# Fitting a minibinder to a GNAT acetyltransferase domain

A lysine juts from one helix of the target, an acetyltransferase (GNAT) domain protein from Treponema. Its charged tip and long hydrocarbon stem offer different kinds of contact to a 64-residue minibinder. All structures and effects on binding described here come from computation, not experiment.

Target: MIFRAALPSDIRAIMDIESASFDAATRESEAVFLSRIEICENCFIVFEDVERHRICGYFSAEKWERIPDSDKAFSLEHDPVSSHRPAGSVLYLSSFALLPEYRGCGIGKKLFAQSVEHFSSGNPEVKTALLLVNEAWRGARHIYRKNGFSELRRIENFFAEDGVKTAGIIMTKAL

Starting binder: GEIPEYDEEKIFLEPNDDDGGYFLIANAYRNGKIVFVVLKKVKEKLSDEDQRREVEKVLEKARQ

The two are predicted to dock like this:
Amino acid sequence: MIFRAALPSDIRAIMDIESASFDAATRESEAVFLSRIEICENCFIVFEDVERHRICGYFSAEKWERIPDSDKAFSLEHDPVSSHRPAGSVLYLSSFALLPEYRGCGIGKKLFAQSVEHFSSGNPEVKTALLLVNEAWRGARHIYRKNGFSELRRIENFFAEDGVKTAGIIMTKAL
Amino acid sequence: GEIPEYDEEKIFLEPNDDDGGYFLIANAYRNGKIVFVVLKKVKEKLSDEDQRREVEKVLEKARQ
């Protein structure tokens, strides 16, 4: 496969991957994804299966001026246009998804690591990578720790699924 | 899709600790920035020459 910068013409494939990966309650809109592609040249990657000529995944980010003190800054559906700062020193890793048939066998872990390196290379002003993860997603948390991320703080009761609340864990890595 | 123009590449193998074999990786640069990455799973350790050949096969398919 290859990694390349996302283009607006990729939006249909990106939305198909989003639909295959997330419940309707957690999905982000097409308008949000288009905004992320357009506001930062080096903050949105697509993964292409060259054998099938198919986009099989994506990884989006945005640049923030600082790590927020407010928990509300991490809200799902925050507006990338209002949050993104072209000269921001914090890379917020906002969404990472693969089609189901491309998951497993270490590929997801490798794609994550190489994508963070790609973002860092394209944004030399960035000094810190930042993400939020559901505490219940232990596999993802393990991958992030192996990639040099550490827990900064927790947001209690951040995620909710029909009567079950879980913390969001804010993790950071020096770049 | 189209392959971005590039002026330098770095090719290397990394062990796949989860599934065995290796990841063959090529970072393609333009003006010191990564513009695309080649990633391929391979079963065996490859010589430098074979690594370049495998990367070129991926690029050839991407251009089709």

That lysine is the target's Lys110, which starts in a salt bridge with binder Glu14. The binder's third strand pairs with the target's first at Met1 and Phe3, and its helix rests against target Val50 and Glu51.

Each variant is built on and compared with the template, the best design so far. Edits always refer to the binder, and residues numbered above 100 always belong to the target.

## Around the target's lysine

What does E14A/K33R do, in the binder's first and third strands?

Result: The variant is a much poorer predicted binder. Ala14 cannot form the salt bridge to Lys110, a plausible cause. Arg33 finds no lasting partner, and neighboring Ile34 loses its hold on His118 and Ser121.

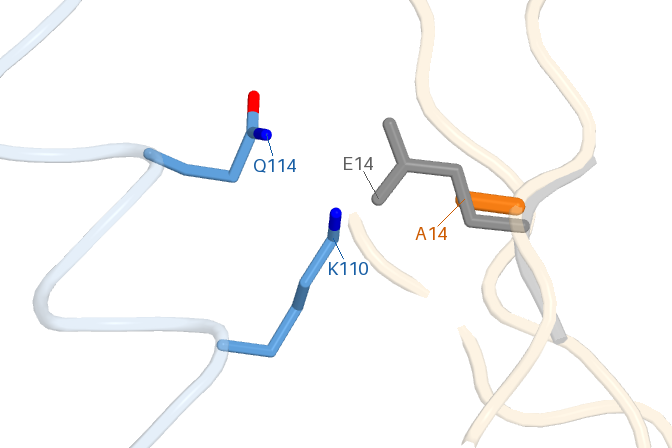
E14A near target Lys110 and Gln114, with the old side chain gray, the new one orange and target residues blue. Only one of the repeated predictions is pictured each time, with dashes for its possible hydrogen bonds; the description keeps to bonds found in a majority of the models.

How does I3M/I25V/L39I fare, exchanging hydrophobic residues in a loop and the second and third strands?

Result: It is predicted to be damaging. Met3 settles against target Ile2, but the shorter Val25 only grazes Lys110 and Gln114. Ile39 keeps the backbone pairing while trading side-chain contact with target Met1 and Leu111 for Gln114.

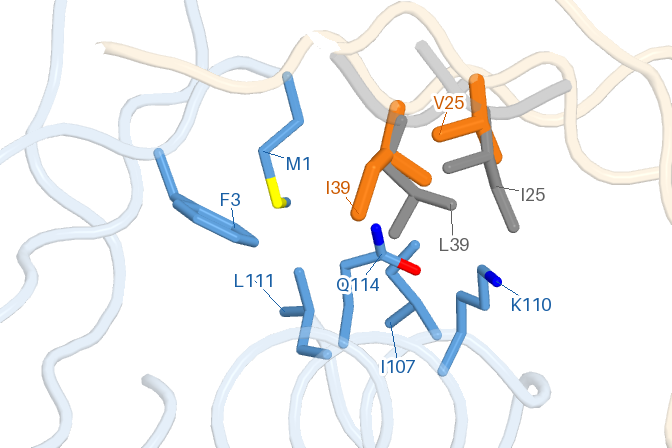
L39I and I25V beside target Met1, Phe3, Lys110 and Gln114.

What about E14N/F23V/Q64I, which alters the first two strands and the last residue?

Result: This is a far poorer predicted binder, with no reliable complex. Asn14 lacks the charge to pair with Lys110, and Val23 lacks the ring that lay against Ile107 and Lys110. Either loss could matter.

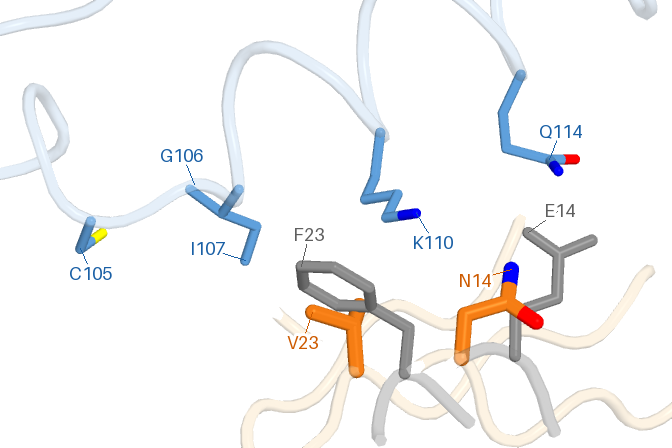
F23V and E14N near target Ile107 and Lys110.

What follows from I3L/I25Q, which puts an amide on the second strand?

Result: The variant is a better predicted binder and becomes the template. Gln25 hydrogen-bonds to Lys110 and Gln114, whose polar tips isoleucine could only lean against. Binder Leu3 and Val38 also close on target Ile2, so the credit cannot be divided.

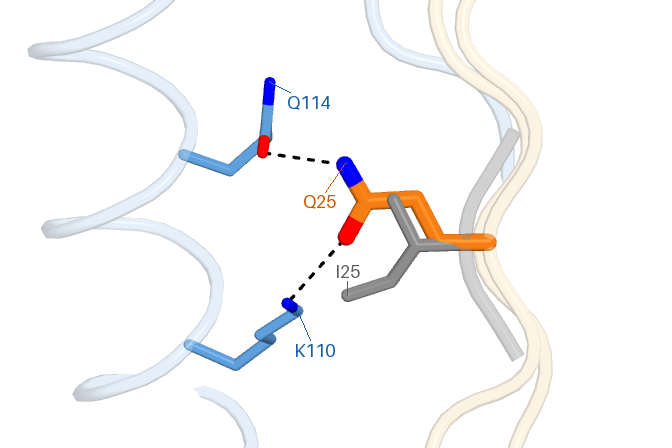
I25Q beside target Lys110 and Gln114.

How does L3A/E14K/N27R perform, adding positive charge to the sheet?

Result: It is predicted to be severely damaging, and no convincing pose emerges. Lys14 would face the like charge of Lys110, and Ala3 offers target Ile2 less surface. The effect of Arg27, near Gln114 and Glu117, is unknown.

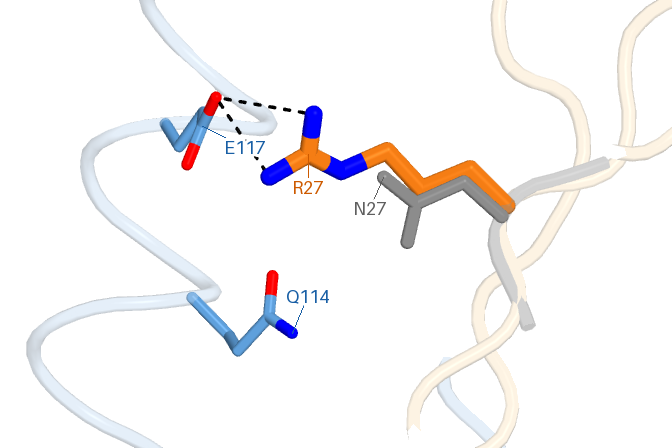
N27R near target Gln114 and Glu117.

And E14K/D18L, replacing acids in the first strand and the following loop?

Result: This is a much poorer predicted binder. The salt bridges from Glu14 to Lys110 and from Asp18 to Lys109 both disappear, although Leu18 still covers Gly106. Leaving these lysines without acidic partners is probably costly.

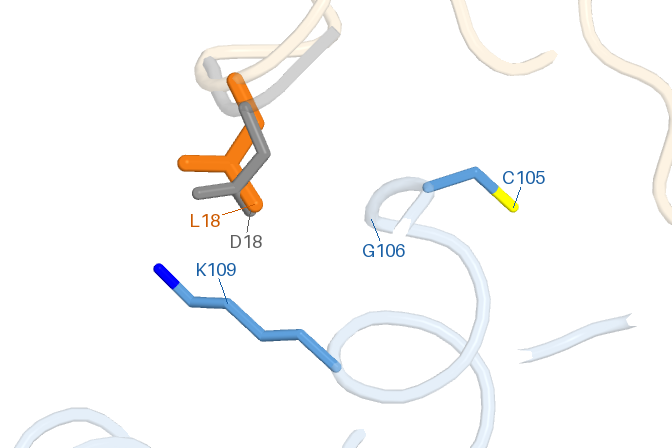
D18L beside target Gly106 and Lys109.

## The second and third strands

What happens with F23Y/I34S/Q64M, which adds a hydroxyl to each of these strands?

Result: The combination is predicted to be damaging. Tyr23 keeps phenylalanine's contacts, and Met64 stays clear of the target. Ser34 gains a hydrogen bond to His118 but loses the backbone bond to Ser121, while the binder's acidic loop loosens from Cys105 and Gly106.

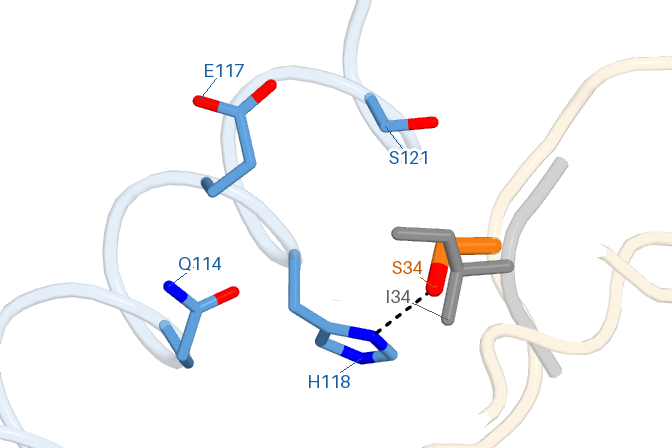
I34S near target His118 and Ser121.

Where does Q25I/N27H/V37I lead, with all its edits in these strands?

Result: It is a better predicted binder and takes over as template. The restored Ile25 gives up glutamine's hydrogen bonds, but His27 makes one to Gln114, which Asn27 hardly reached. Ile37, a carbon larger than valine, extends beyond target Phe3 to Gln114 and His118, perhaps filling the space between the target's strand and helix.

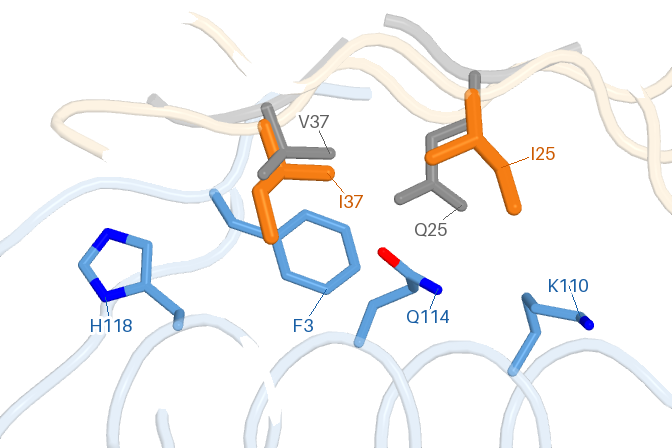
V37I and Q25I among target Phe3, Lys110, Gln114 and His118.

What is the effect of E14T/F36Y, in the first and third strands?

Result: It is predicted to be highly damaging, leaving no trustworthy pose. Phe36 lay against target Ile2 and Arg4, and tyrosine retains that ring. Thr14 removes the charge facing Lys110, which makes it the likelier cause.

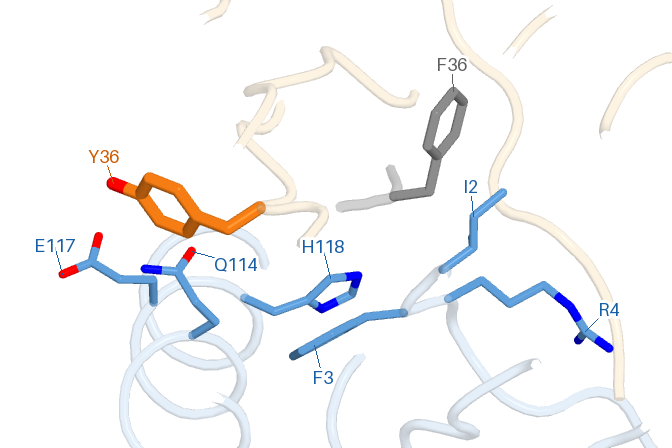
F36Y laid onto the template's pose, near target Ile2 and Arg4.

How about I37V/L39W, shrinking one third-strand residue and enlarging another?

Result: The pair makes a far poorer predicted binder. Val37 withdraws from Gln114 and His118, while Trp39 adds contact with Ile107. Earlier templates carried Val37, so suspicion falls on the bulky tryptophan, although the backbone pairing survives.

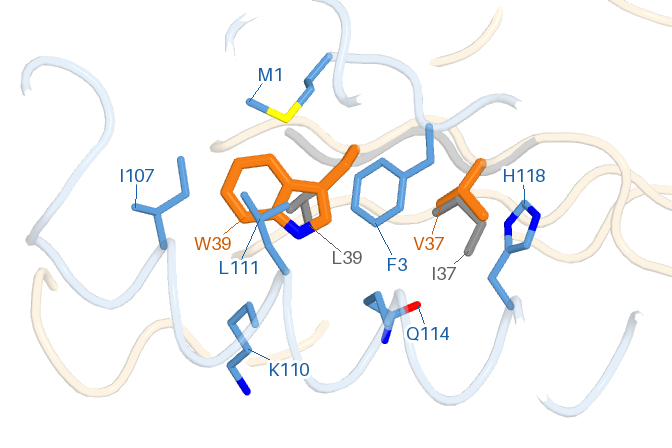
L39W and I37V near target Phe3, Ile107, Lys110 and His118.

## The binder's helix and sheet

What comes of F23E/I25S/V58Y, editing the second strand and the helix?

Result: The variant is a poorer predicted binder. Tyr58 hydrogen-bonds to the backbone of target Met1 but leaves target Ile2. Glu23 touches Lys110, Ser25 scarcely reaches Gln114, and the Glu14 salt bridge disappears. The original hydrophobic pair may help position the lysine.

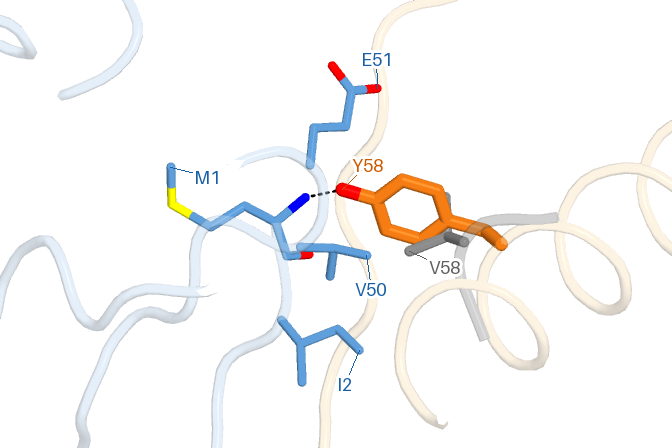
V58Y near target Met1, Ile2 and Val50.

What does E14D/D18N/G32T do, shortening one acid, neutralizing another and replacing a loop glycine?

Result: It is predicted to be very damaging, and the binder cannot be placed with confidence. Asn18 lacks the charge that paired with Lys109, Asp14 has less reach, and Thr32 could strain the loop near Ser121. These possibilities cannot be separated here.

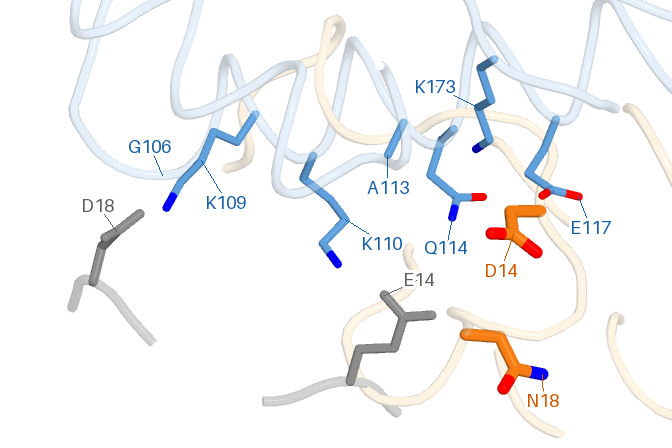
D18N and E14D laid onto the template's pose, near target Lys109 and Lys110.

How does the sheet respond to H27N/F36M/I37T?

Result: The edits are predicted to be tolerated, with no real gain, so the template stays. Asn27 loses the hydrogen bond to Gln114, Met36 leaves target Arg4, and Thr37 keeps only target Phe3. Binder Asn16 regains a bond to the Cys105 backbone, but the contacts do not fully explain the tolerance.

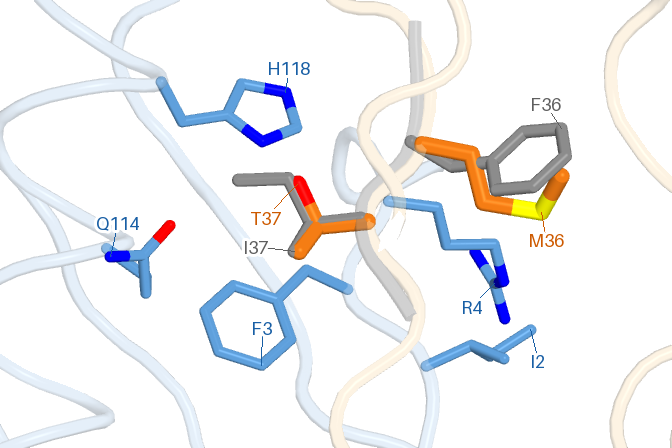
I37T and F36M near target Ile2, Phe3, Arg4 and His118.

And H27L/K41A, making two sheet positions nonpolar?

Result: This is a poorer predicted binder. Leu27 cannot hydrogen-bond to Gln114, and Ile25 slips off that residue too. Ala41 loses only a faint touch on Cys105. Since Asn27 was tolerated, polarity at 27 may matter more than the bond itself.

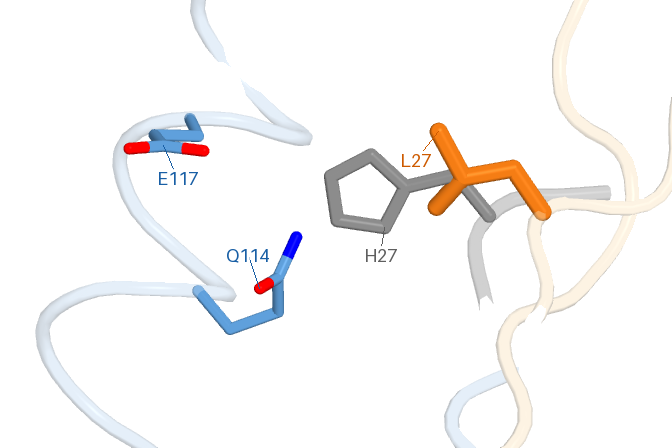
H27L near target Gln114 and Glu117.

What happens when I37Y/L39F puts aromatic rings on the third strand?

Result: The change is predicted to be strongly damaging. Tyr37 adds a hydrogen bond to His118, and Phe39 reaches Ile107 and Leu111 but leaves target Phe3. Binder Leu3, Ile25 and Ile34 all lose contacts, suggesting that the rings wedge the surfaces apart.

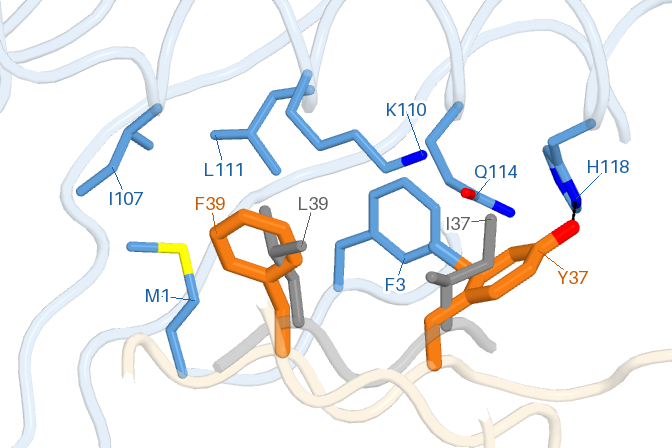
I37Y and L39F among target Phe3, Ile107, Leu111 and His118.

## The rim of the interface

What about E14D/D19S/K41Y, in and around the acidic loop?

Result: The variant is an equally good predicted binder, and the template is kept. Asp14 maintains the salt bridge to Lys110, Ser19 nestles against Cys105, and Tyr41 finds no stable partner. Charge at 14 seems more important than length, so E14D alone probably does not explain the E14D/D18N/G32T outcome.

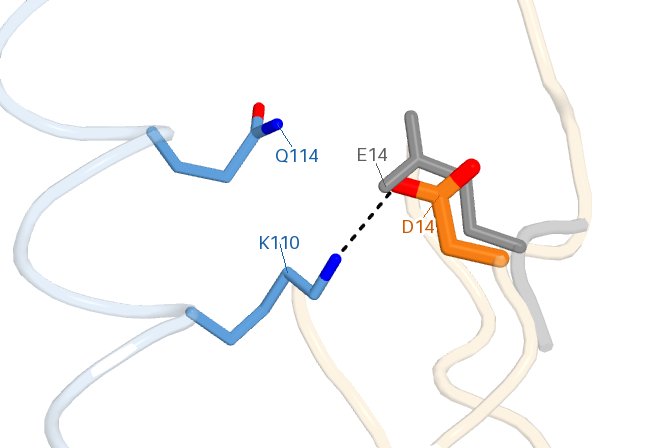
E14D beside target Lys110 and Gln114.

How does I34K/V35I/V58A fare, in the third strand and the helix?

Result: It is a much poorer predicted binder. Lys34 keeps His118 but loses Ser121, including the backbone hydrogen bond, and Ile35 makes no lasting contact. Ala58 is too short to cover target Ile2 and Val50. Lost packing in both places may add up.

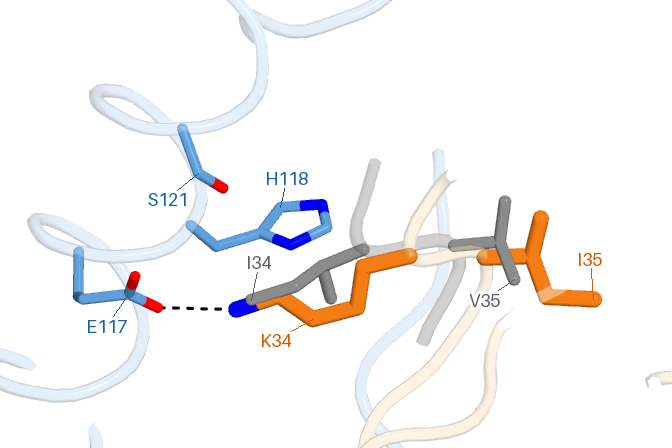
I34K and V35I near target Glu117, His118 and Ser121.

What does D18L/K33R do, at opposite edges of the site?

Result: The pair is predicted to be tolerated and is not carried forward. Leu18 gives up the Lys109 salt bridge, Arg33 rests against Pro124, and Asn16 bonds to the Cys105 backbone. Each edit earlier accompanied a change at Glu14, which now looks the likelier source of those losses.

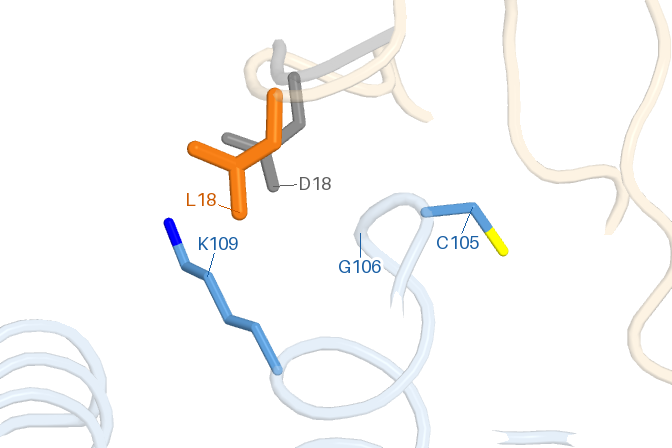
D18L near target Cys105, Gly106 and Lys109.

## The whole interface

The best design differs from the start by I3L/N27H/V37I. It is a far better predicted binder, with a confidently modelled interface.

Final binder: GELPEYDEEKIFLEPNDDDGGYFLIAHAYRNGKIVFIVLKKVKEKLSDEDQRREVEKVLEKARQ

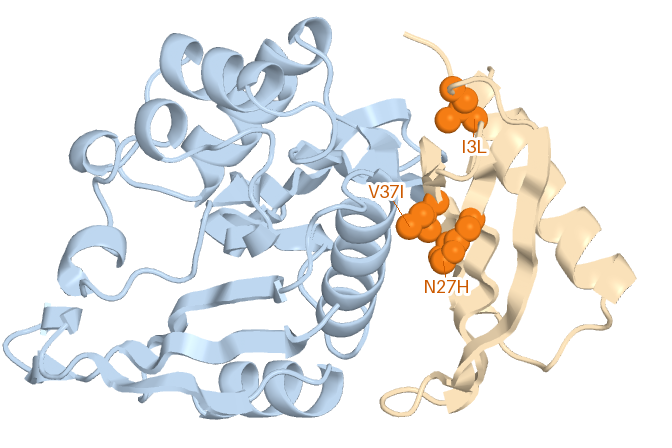
The final complex, with the target pale blue, the binder pale orange and side chains that differ from the start as orange spheres.

The predictions most consistently favor an acid at binder position 14, facing Lys110. Glutamate or aspartate can serve, while every variant with a neutral or positive residue there is a much poorer predicted binder. The salt bridge from Asp18 to Lys109 appears dispensable.

They also favor a third strand paired with target Met1 and Phe3, with leucine at 39 and a compact branched residue such as isoleucine at 37. Ile34 suits His118 and Ser121, and Phe23 suits the stem of Lys110. Gln114 is best met by isoleucine or glutamine at 25 and a polar residue at 27, while binder Leu3, Phe36 and Val58 cover target Ile2.

Because the edits come in groups, these preferences are inferences. The predictions argue against removing the charge at 14, placing aromatic rings at 37 or 39, and trimming the side chains at 25 and 58.